Designing a nanobody against Pcc1

The target is the archaeal transcription factor Pcc1: MITCTLEISENVGELYKVFLSEKLQSDRASCRMTKGRTLKFEIEAKDPVSMRAFTNSILRIIETHEKISRVK

The starting nanobody, numbered sequentially along its chain, is: EVQLVESGGGLVQAGESLRLSCAASGSVLFGSEMGWYRQPPGKQREGVAAIRGIGNTEYAESVKGRFAISKANAKNTVYLQMNSLRPEDTAVYYCKVSFRGEDYWGQGTQVTVSS

Modelled complex:
């Protein structure tokens, strides 16, 4: 079992709402998302491939939100 | 940390339906195993239904075809739809979540089915 913690310190409230509407699901990984001063993702995954896939899904969602926020 | 609150229990007659809700707060859970357990009067707590991953479900044999578990991620809530209720379904129903080897339990909601 592999664990990872991601913390995001910008746009916390906005990203929290984005992730509430996303289908962030996996048969090989699970996550607990906590909103506070940062947006914290506590992830567990069966193996490195599953961890990379799950974290990439999180990062891709953040990247998409940043691109949308810059477009008028 | 996750806090769980069950609701939707009550007194119903045999053959009727109830829908239980389990609202999670403190944290939002993705892919975690969530489930319903029940404790009948004078008996040990037993598993009823579980949902995990992308929506994989499991049911106790005694409730298959009558009960359905589902999850609404946007509401951070797990549901148990209970149809065709029988007097033997009378129990306190508990929600459980498992994450990183830890179990979180709700306080329970009473379901009473009269004949």
């Amino acid at each position: 079992m592999i664990t990872c913690t991601l913390e995001i310190s910008e746009n916390v409230g906005e990203l929290y709402k984005v992730f509430l509407s996303e289908k962030l699901q996996s048969d090989r990984a699970s996550c607990r998302m906590t909103k506070g001063r940062t947006l914290k993702f506590e992830i567990e995954a069966k193996d490195p491939v599953s961890m990379r896939a799950f974290t990439n899904s999180i990062l891709r969602i953040i990247e998409t939100h940043e691109k949308i926020s810059r477009v008028k | 940390e996750v806090q769980l609150v069950e609701s939707g229990g009550g007194l119903v007659q045999a053959g009727e339906s109830l829908r239980l809700s389990c609202a999670a707060s403190g944290s939002v859970l993705f892919g975690s195993e969530m489930g319903w357990y029940r404790q009948p009067p004078g008996k040990q707590r037993e598993g009823v239904a579980a949902i995990r991953g992308i929506g994989n479900t499991e049911y106790a044999e005694s409730v298959k075809g009558r009960f359905a578990i589902s999850k609404a991620n946007a509401k951070n809530t797990v549901y148990l739809q209970m149809n065709s209720l029988r007097p033997e379904d009378t129990a306190v129903y508990y929600c459980k979540v498992s994450f990183r080897g830890e179990d979180y339990w709700g306080q329970g909601t009473q379901v009473t089915v009269s004949s």

All structures and outcomes here are computed predictions, untested by experiment.

What happens when the nanobody takes S27Y, L29Q and N56H? Its S27 and L29 rest against target R32, while S27 hydrogen-bonds to target T34 and N56 to target D27. The variant ranks lower than the start, which remains the current lead. H56 still bonds to target D27 and both contacts with R32 persist, but Y27 loses the T34 bond, a plausible part of the cost.

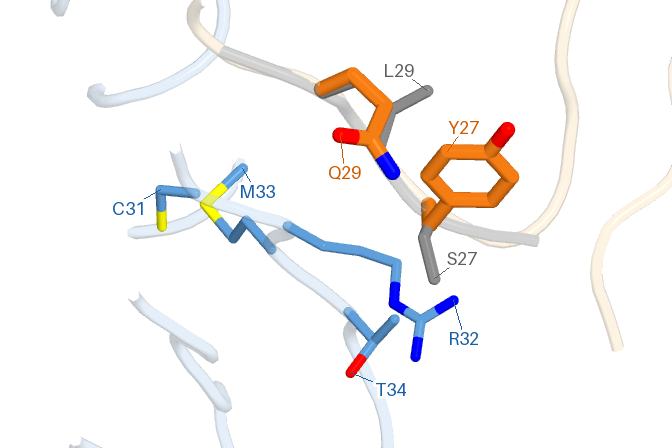
S27Y and L29Q beside target R32 and T34, with old side chains gray, new ones orange and target residues blue. Here and below, any dashes link polar atoms that lie close in one sampled model; only those that persist from model to model count as bonds in the text.

How does G31E fare, at a binder glycine that only brushes target S26, A29 and S30? It is predicted to destabilize the complex greatly, and no reliable binding arrangement emerges. A long, charged side chain probably fits poorly so close to the target's backbone.

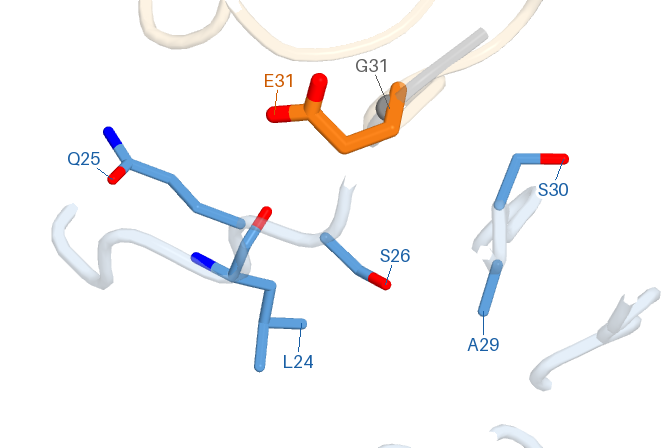
G31E near target L24, Q25, S26, A29 and S30.

What about G53F, where the binder's glycine grazes target Q25, S26 and D27? The calculation strongly disfavors it and cannot place the nanobody with confidence. There may be too little room for a ring beside this target loop.

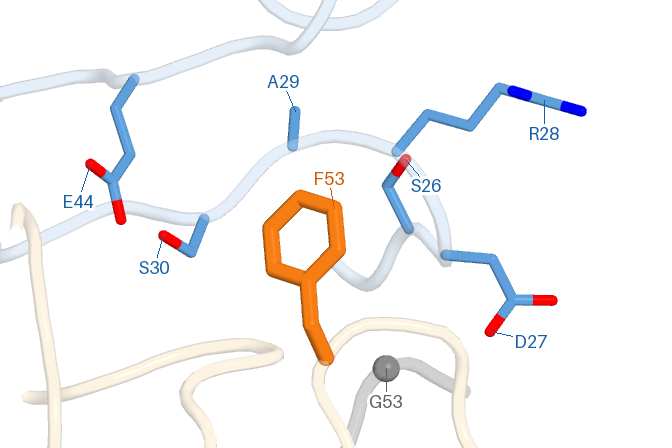
G53F, overlaid on the earlier design's pose, near target S26, D27 and R28.

What do L29A, G31L and Y104F do together? Binder L29 leans on target R32, Y104 hydrogen-bonds to that arginine, and G31 lies near target S26. This variant ranks far lower, with no dependable pose. Crowding at position 31 would echo G31E, though the other substitutions could contribute.

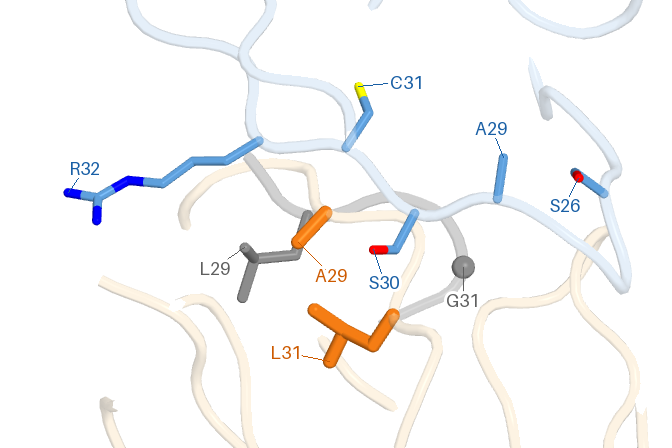
G31L and L29A near target S26, S30 and R32.

How does the combination V28L, I54T and F99M compare? Binder V28 nestles against target Y16, L20 and M33, I54 against the target's Q25–D27 loop, and F99 against target S30–R32, E42 and E44. It is predicted to diminish binding sharply. The pose is uncertain, and with three contact patches altered at once, the cause is unresolved.

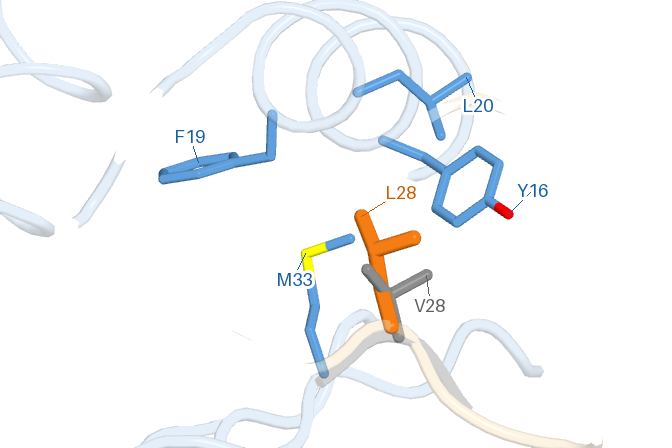
V28L among target Y16, F19, L20 and M33.

What follows from V28Y, I54L and Y104N? These replace the binder's valine beside target Y16, its isoleucine on the target loop and its tyrosine bonded to target R32. The calculation disfavors the set. L54 preserves the loop contacts, but Y28 no longer touches target Y16 and N104 has no lasting partner. Either loss might matter.

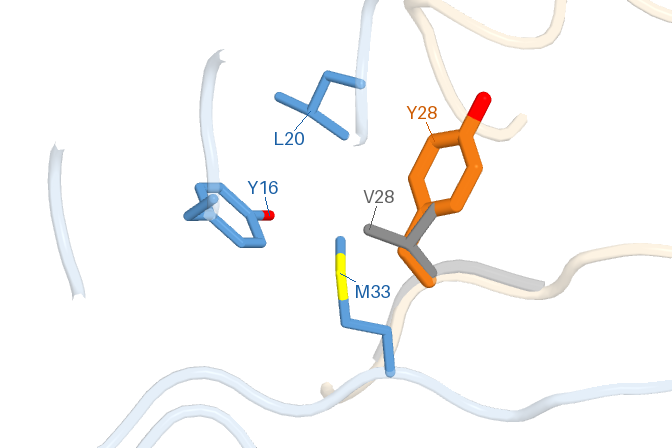
V28Y beside target Y16, L20 and M33.

Where do S27L, G53Y and R100Y rank? Binder S27 bonds to target T34 and G53 skims the target loop, while R100 forms a salt bridge with target E42 and bonds to the target backbone at C4 and I43. They rank far lower than the current lead, without a trustworthy pose. An aromatic ring at position 53 is a suspect, given G53F.

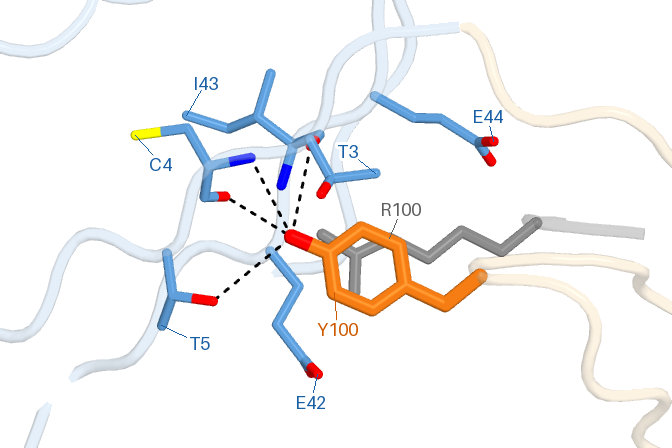
R100Y near target T3, C4, E42, I43 and E44.

What does Y104D do alone, replacing the binder tyrosine that hydrogen-bonds to target R32? It is predicted to boost binding, and the variant becomes the current lead. D104 makes no persistent target contact, while the backbone of binder G31 gains a hydrogen bond to target Q25. Longer-range attraction between aspartate and target R32 is possible, but the contacts offer no clear explanation.

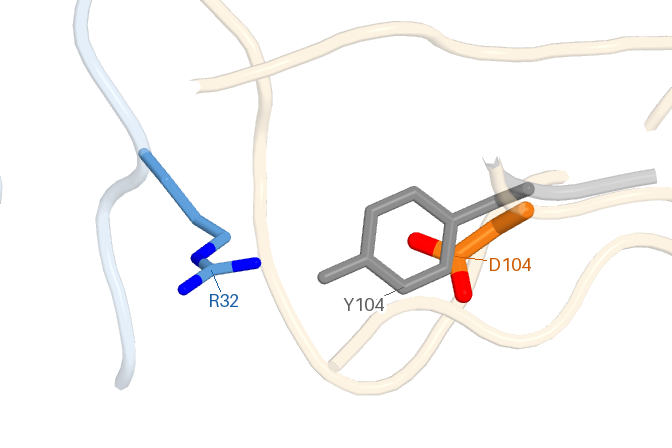
Y104D beside target R32.

How do S27T, F30P and S32G affect the new lead? Binder S27 bonds to target T34, S32 lightly touches target S30 and C31, and F30 sits against target L24, C31 and M33, bonding backbone to backbone with C31. The variant is heavily disfavored, and its placement is unreliable. Proline lacks both an aromatic ring and a backbone NH, so it may disrupt packing and strand pairing alike, although its effect is not isolated.

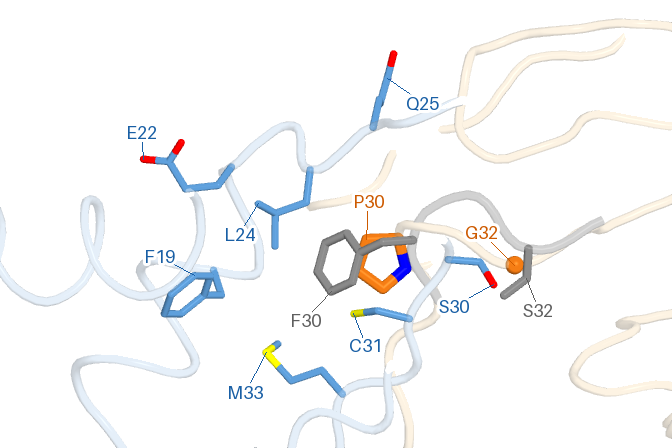
F30P and S32G near target L24, S30, C31 and M33.

What comes of G31N, R100L and G101R? Binder G31 bonds through its backbone to target Q25, R100 pairs with target E42, and G101 has no regular partner. The set is predicted to stabilize the complex, and all three join the current lead. N31 hydrogen-bonds to the target backbone at L24, S26 and A29. L100 gives up the salt bridge but still touches target T3 and E44, and R101 just grazes E44. A compact amide that satisfies the target's backbone groups is an appealing explanation, but the credit cannot be divided.

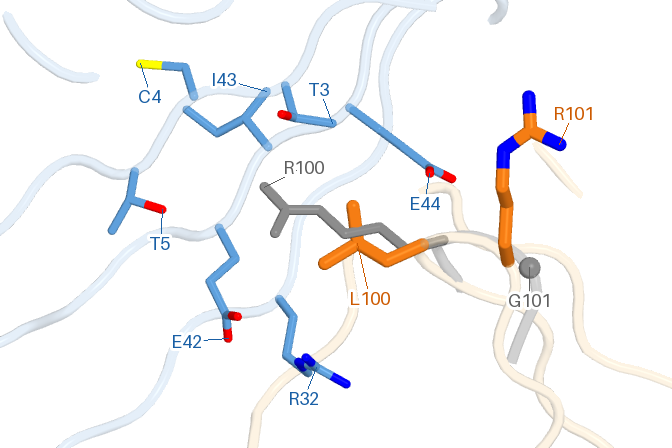
R100L and G101R near target T3, E42 and E44.

What if N31R, I54F and N56I are added? Binder N31 bonds to the target backbone, I54 covers target Q25–D27, and N56 bonds to target D27. Predicted binding diminishes steeply, leaving no credible pose. Larger residues may crowd the loop, and isoleucine cannot replace an amide's hydrogen bond.

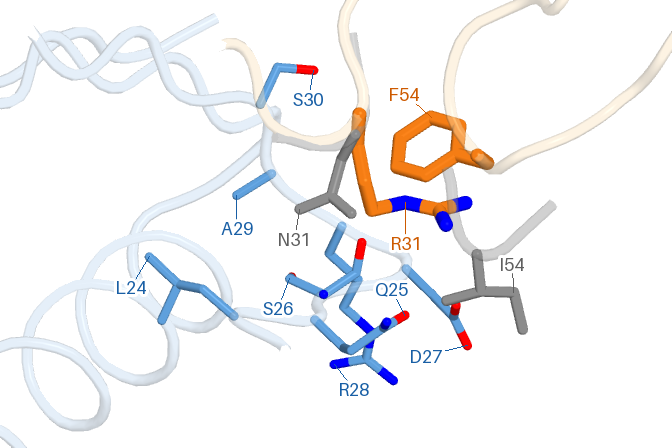
N31R and I54F along target L24–S30.

How are S27V, F30Y and N31H received? Binder S27 bonds to target T34, F30 contacts target K23, L24, C31 and M33, and N31 holds the target loop's backbone. The variant ranks much lower and has no well-defined pose. Possible reasons include the lost serine hydroxyl, a new hydroxyl in a largely nonpolar site, and a ring too bulky for position 31.

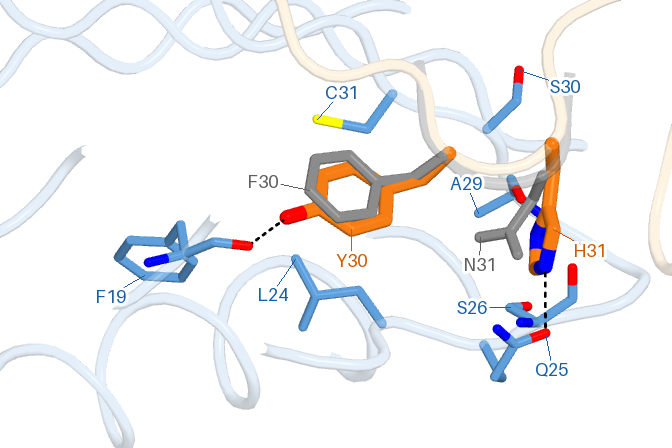
F30Y and N31H near target F19, L24, S26 and C31.

What is the effect of V28S, F30L and L100F? Binder V28 and F30 share a target patch including L20, L24 and M33, while L100 meets target T3 and E44. Severe destabilization is predicted, with the nanobody's position in doubt. Shrinking both side chains could leave the hydrophobic patch poorly covered, though F100 may also fit badly.

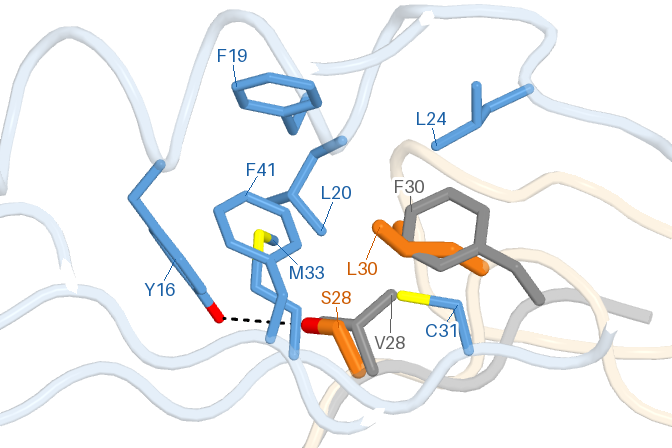
F30L and V28S among target Y16, L20, L24 and M33.

What about N31Y, F99V and L100V, which replace the binder's amide at the target loop and its two hydrophobic residues beside target E44? The calculation strongly disfavors them and settles on no convincing pose. Tyrosine may be oversized at position 31, and the valines may reach the target's strands less well.

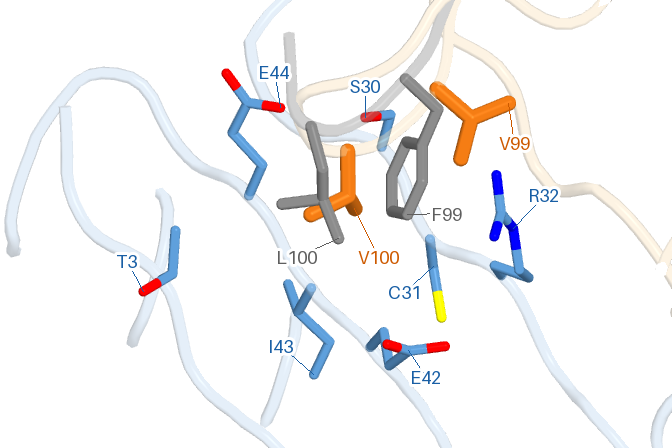
L100V and F99V near target T3, R32, E42 and E44.

How does F99M behave alone, where the binder's ring lies across target S30–R32, E42 and E44? It ranks about level with the current lead and is not adopted. M99 retains all those contacts except E42, and binder L100 slips off target T3. A flexible hydrophobic chain seems adequate here, suggesting that V28L or I54T drove the earlier drop, albeit in a different background.

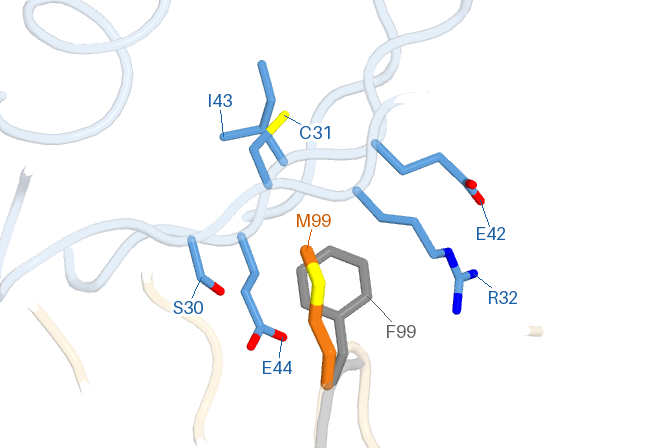
F99M beside target S30, C31, R32, E42 and E44.

Where do L29F, G55N and D104Y lead? Binder L29 touches target R32, while G55 and D104 lack steady partners. The variant ranks higher and becomes the current lead. F29 lies against target R32, the restored Y104 hydrogen-bonds to it, and N55 brushes target D27, though L100 loses target T3. An aromatic face against arginine could explain the gain. Since Y104D was favored earlier, the returning tyrosine need not be helping.

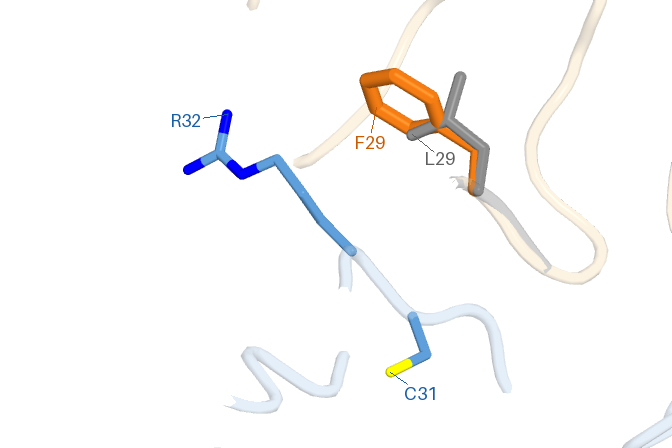
L29F beside target C31 and R32.

What results from S27M, N31T and I54A? Binder S27 bonds to target T34, N31 bonds to the backbone of target L24, S26 and A29, and I54 rests on target Q25–D27. They are predicted to diminish binding greatly. M27 loses the T34 bond, T31 keeps only the A29 bond, A54 no longer covers the loop, and binder N56 releases target D27. The accumulated losses probably account for the drop.

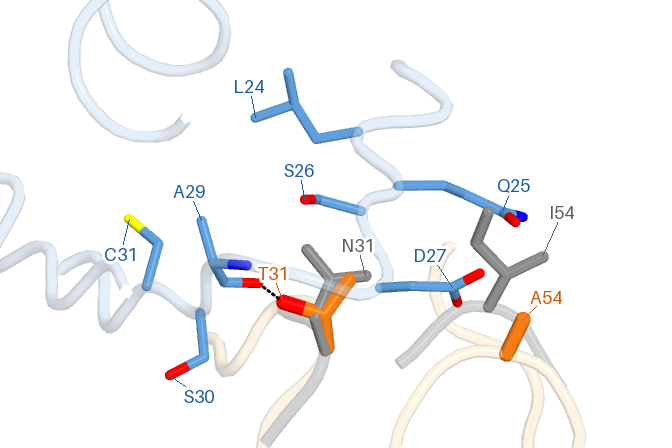
N31T and I54A near target L24–D27 and A29.

How do F29L, N55S and R101G compare? Binder F29 lies on target R32, N55 skims target D27, and R101 has no consistent contact. The calculation disfavors this variant. L29 still touches target R32, but binder N56 loses its bond to target D27 and binder E102 its salt bridge with R32. Contacts gained with target E22 and T3 apparently do not compensate, and no single substitution can be blamed.

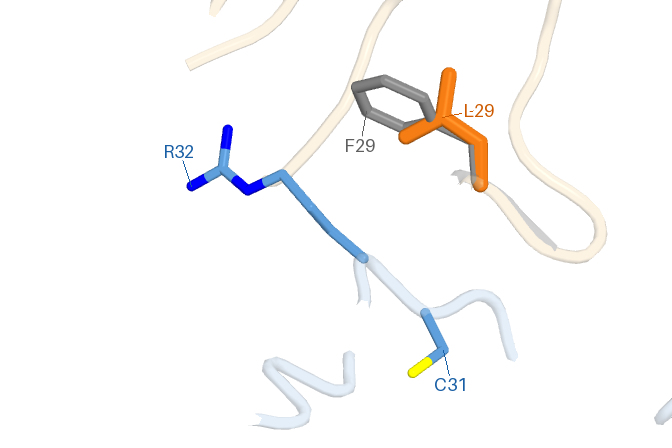
F29L beside target C31 and R32.

The best design overall carries L29F, G31N, G55N, R100L and G101R, with tyrosine back at position 104. It ranks far higher than the start, and its interface is predicted with confidence.

Its sequence is: EVQLVESGGGLVQAGESLRLSCAASGSVFFNSEMGWYRQPPGKQREGVAAIRGINNTEYAESVKGRFAISKANAKNTVYLQMNSLRPEDTAVYYCKVSFLREDYWGQGTQVTVSS

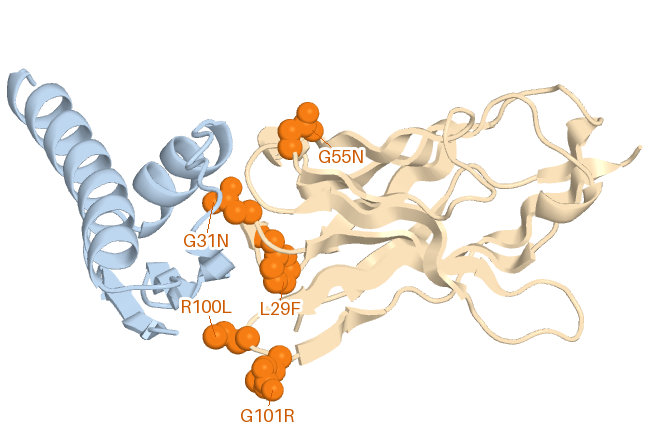
The whole final complex, with the target pale blue, the binder pale orange and side chains that differ from the start as orange spheres.

The predictions favor a binder that pairs with the edge of a Pcc1 strand. Binder V28 and F30 form backbone hydrogen bonds with target M33 and C31, while their hydrophobic side chains cover target Y16, L20 and L24. A small hydroxyl-bearing residue at binder position 27 reaches target T34.

At the target's L24–D27 loop, the favored design offers a compact amide at position 31, hydrophobic packing from I54 and a hydrogen bond from N56. It surrounds target R32 with aromatic F29, acidic E102 and Y104, although the tyrosine's bond appears dispensable. Hydrophobic residues at binder positions 99 and 100 cover the target's strands, with methionine about as good as phenylalanine at 99 and no apparent need for a salt bridge to target E42.

The clearest things to avoid in the binder are glutamate at 31 and phenylalanine at 53, each strongly disfavored alone. The predictions also discourage other bulky residues at those positions and replacements of S27, V28, F30 or I54, though that evidence comes only from combined substitutions.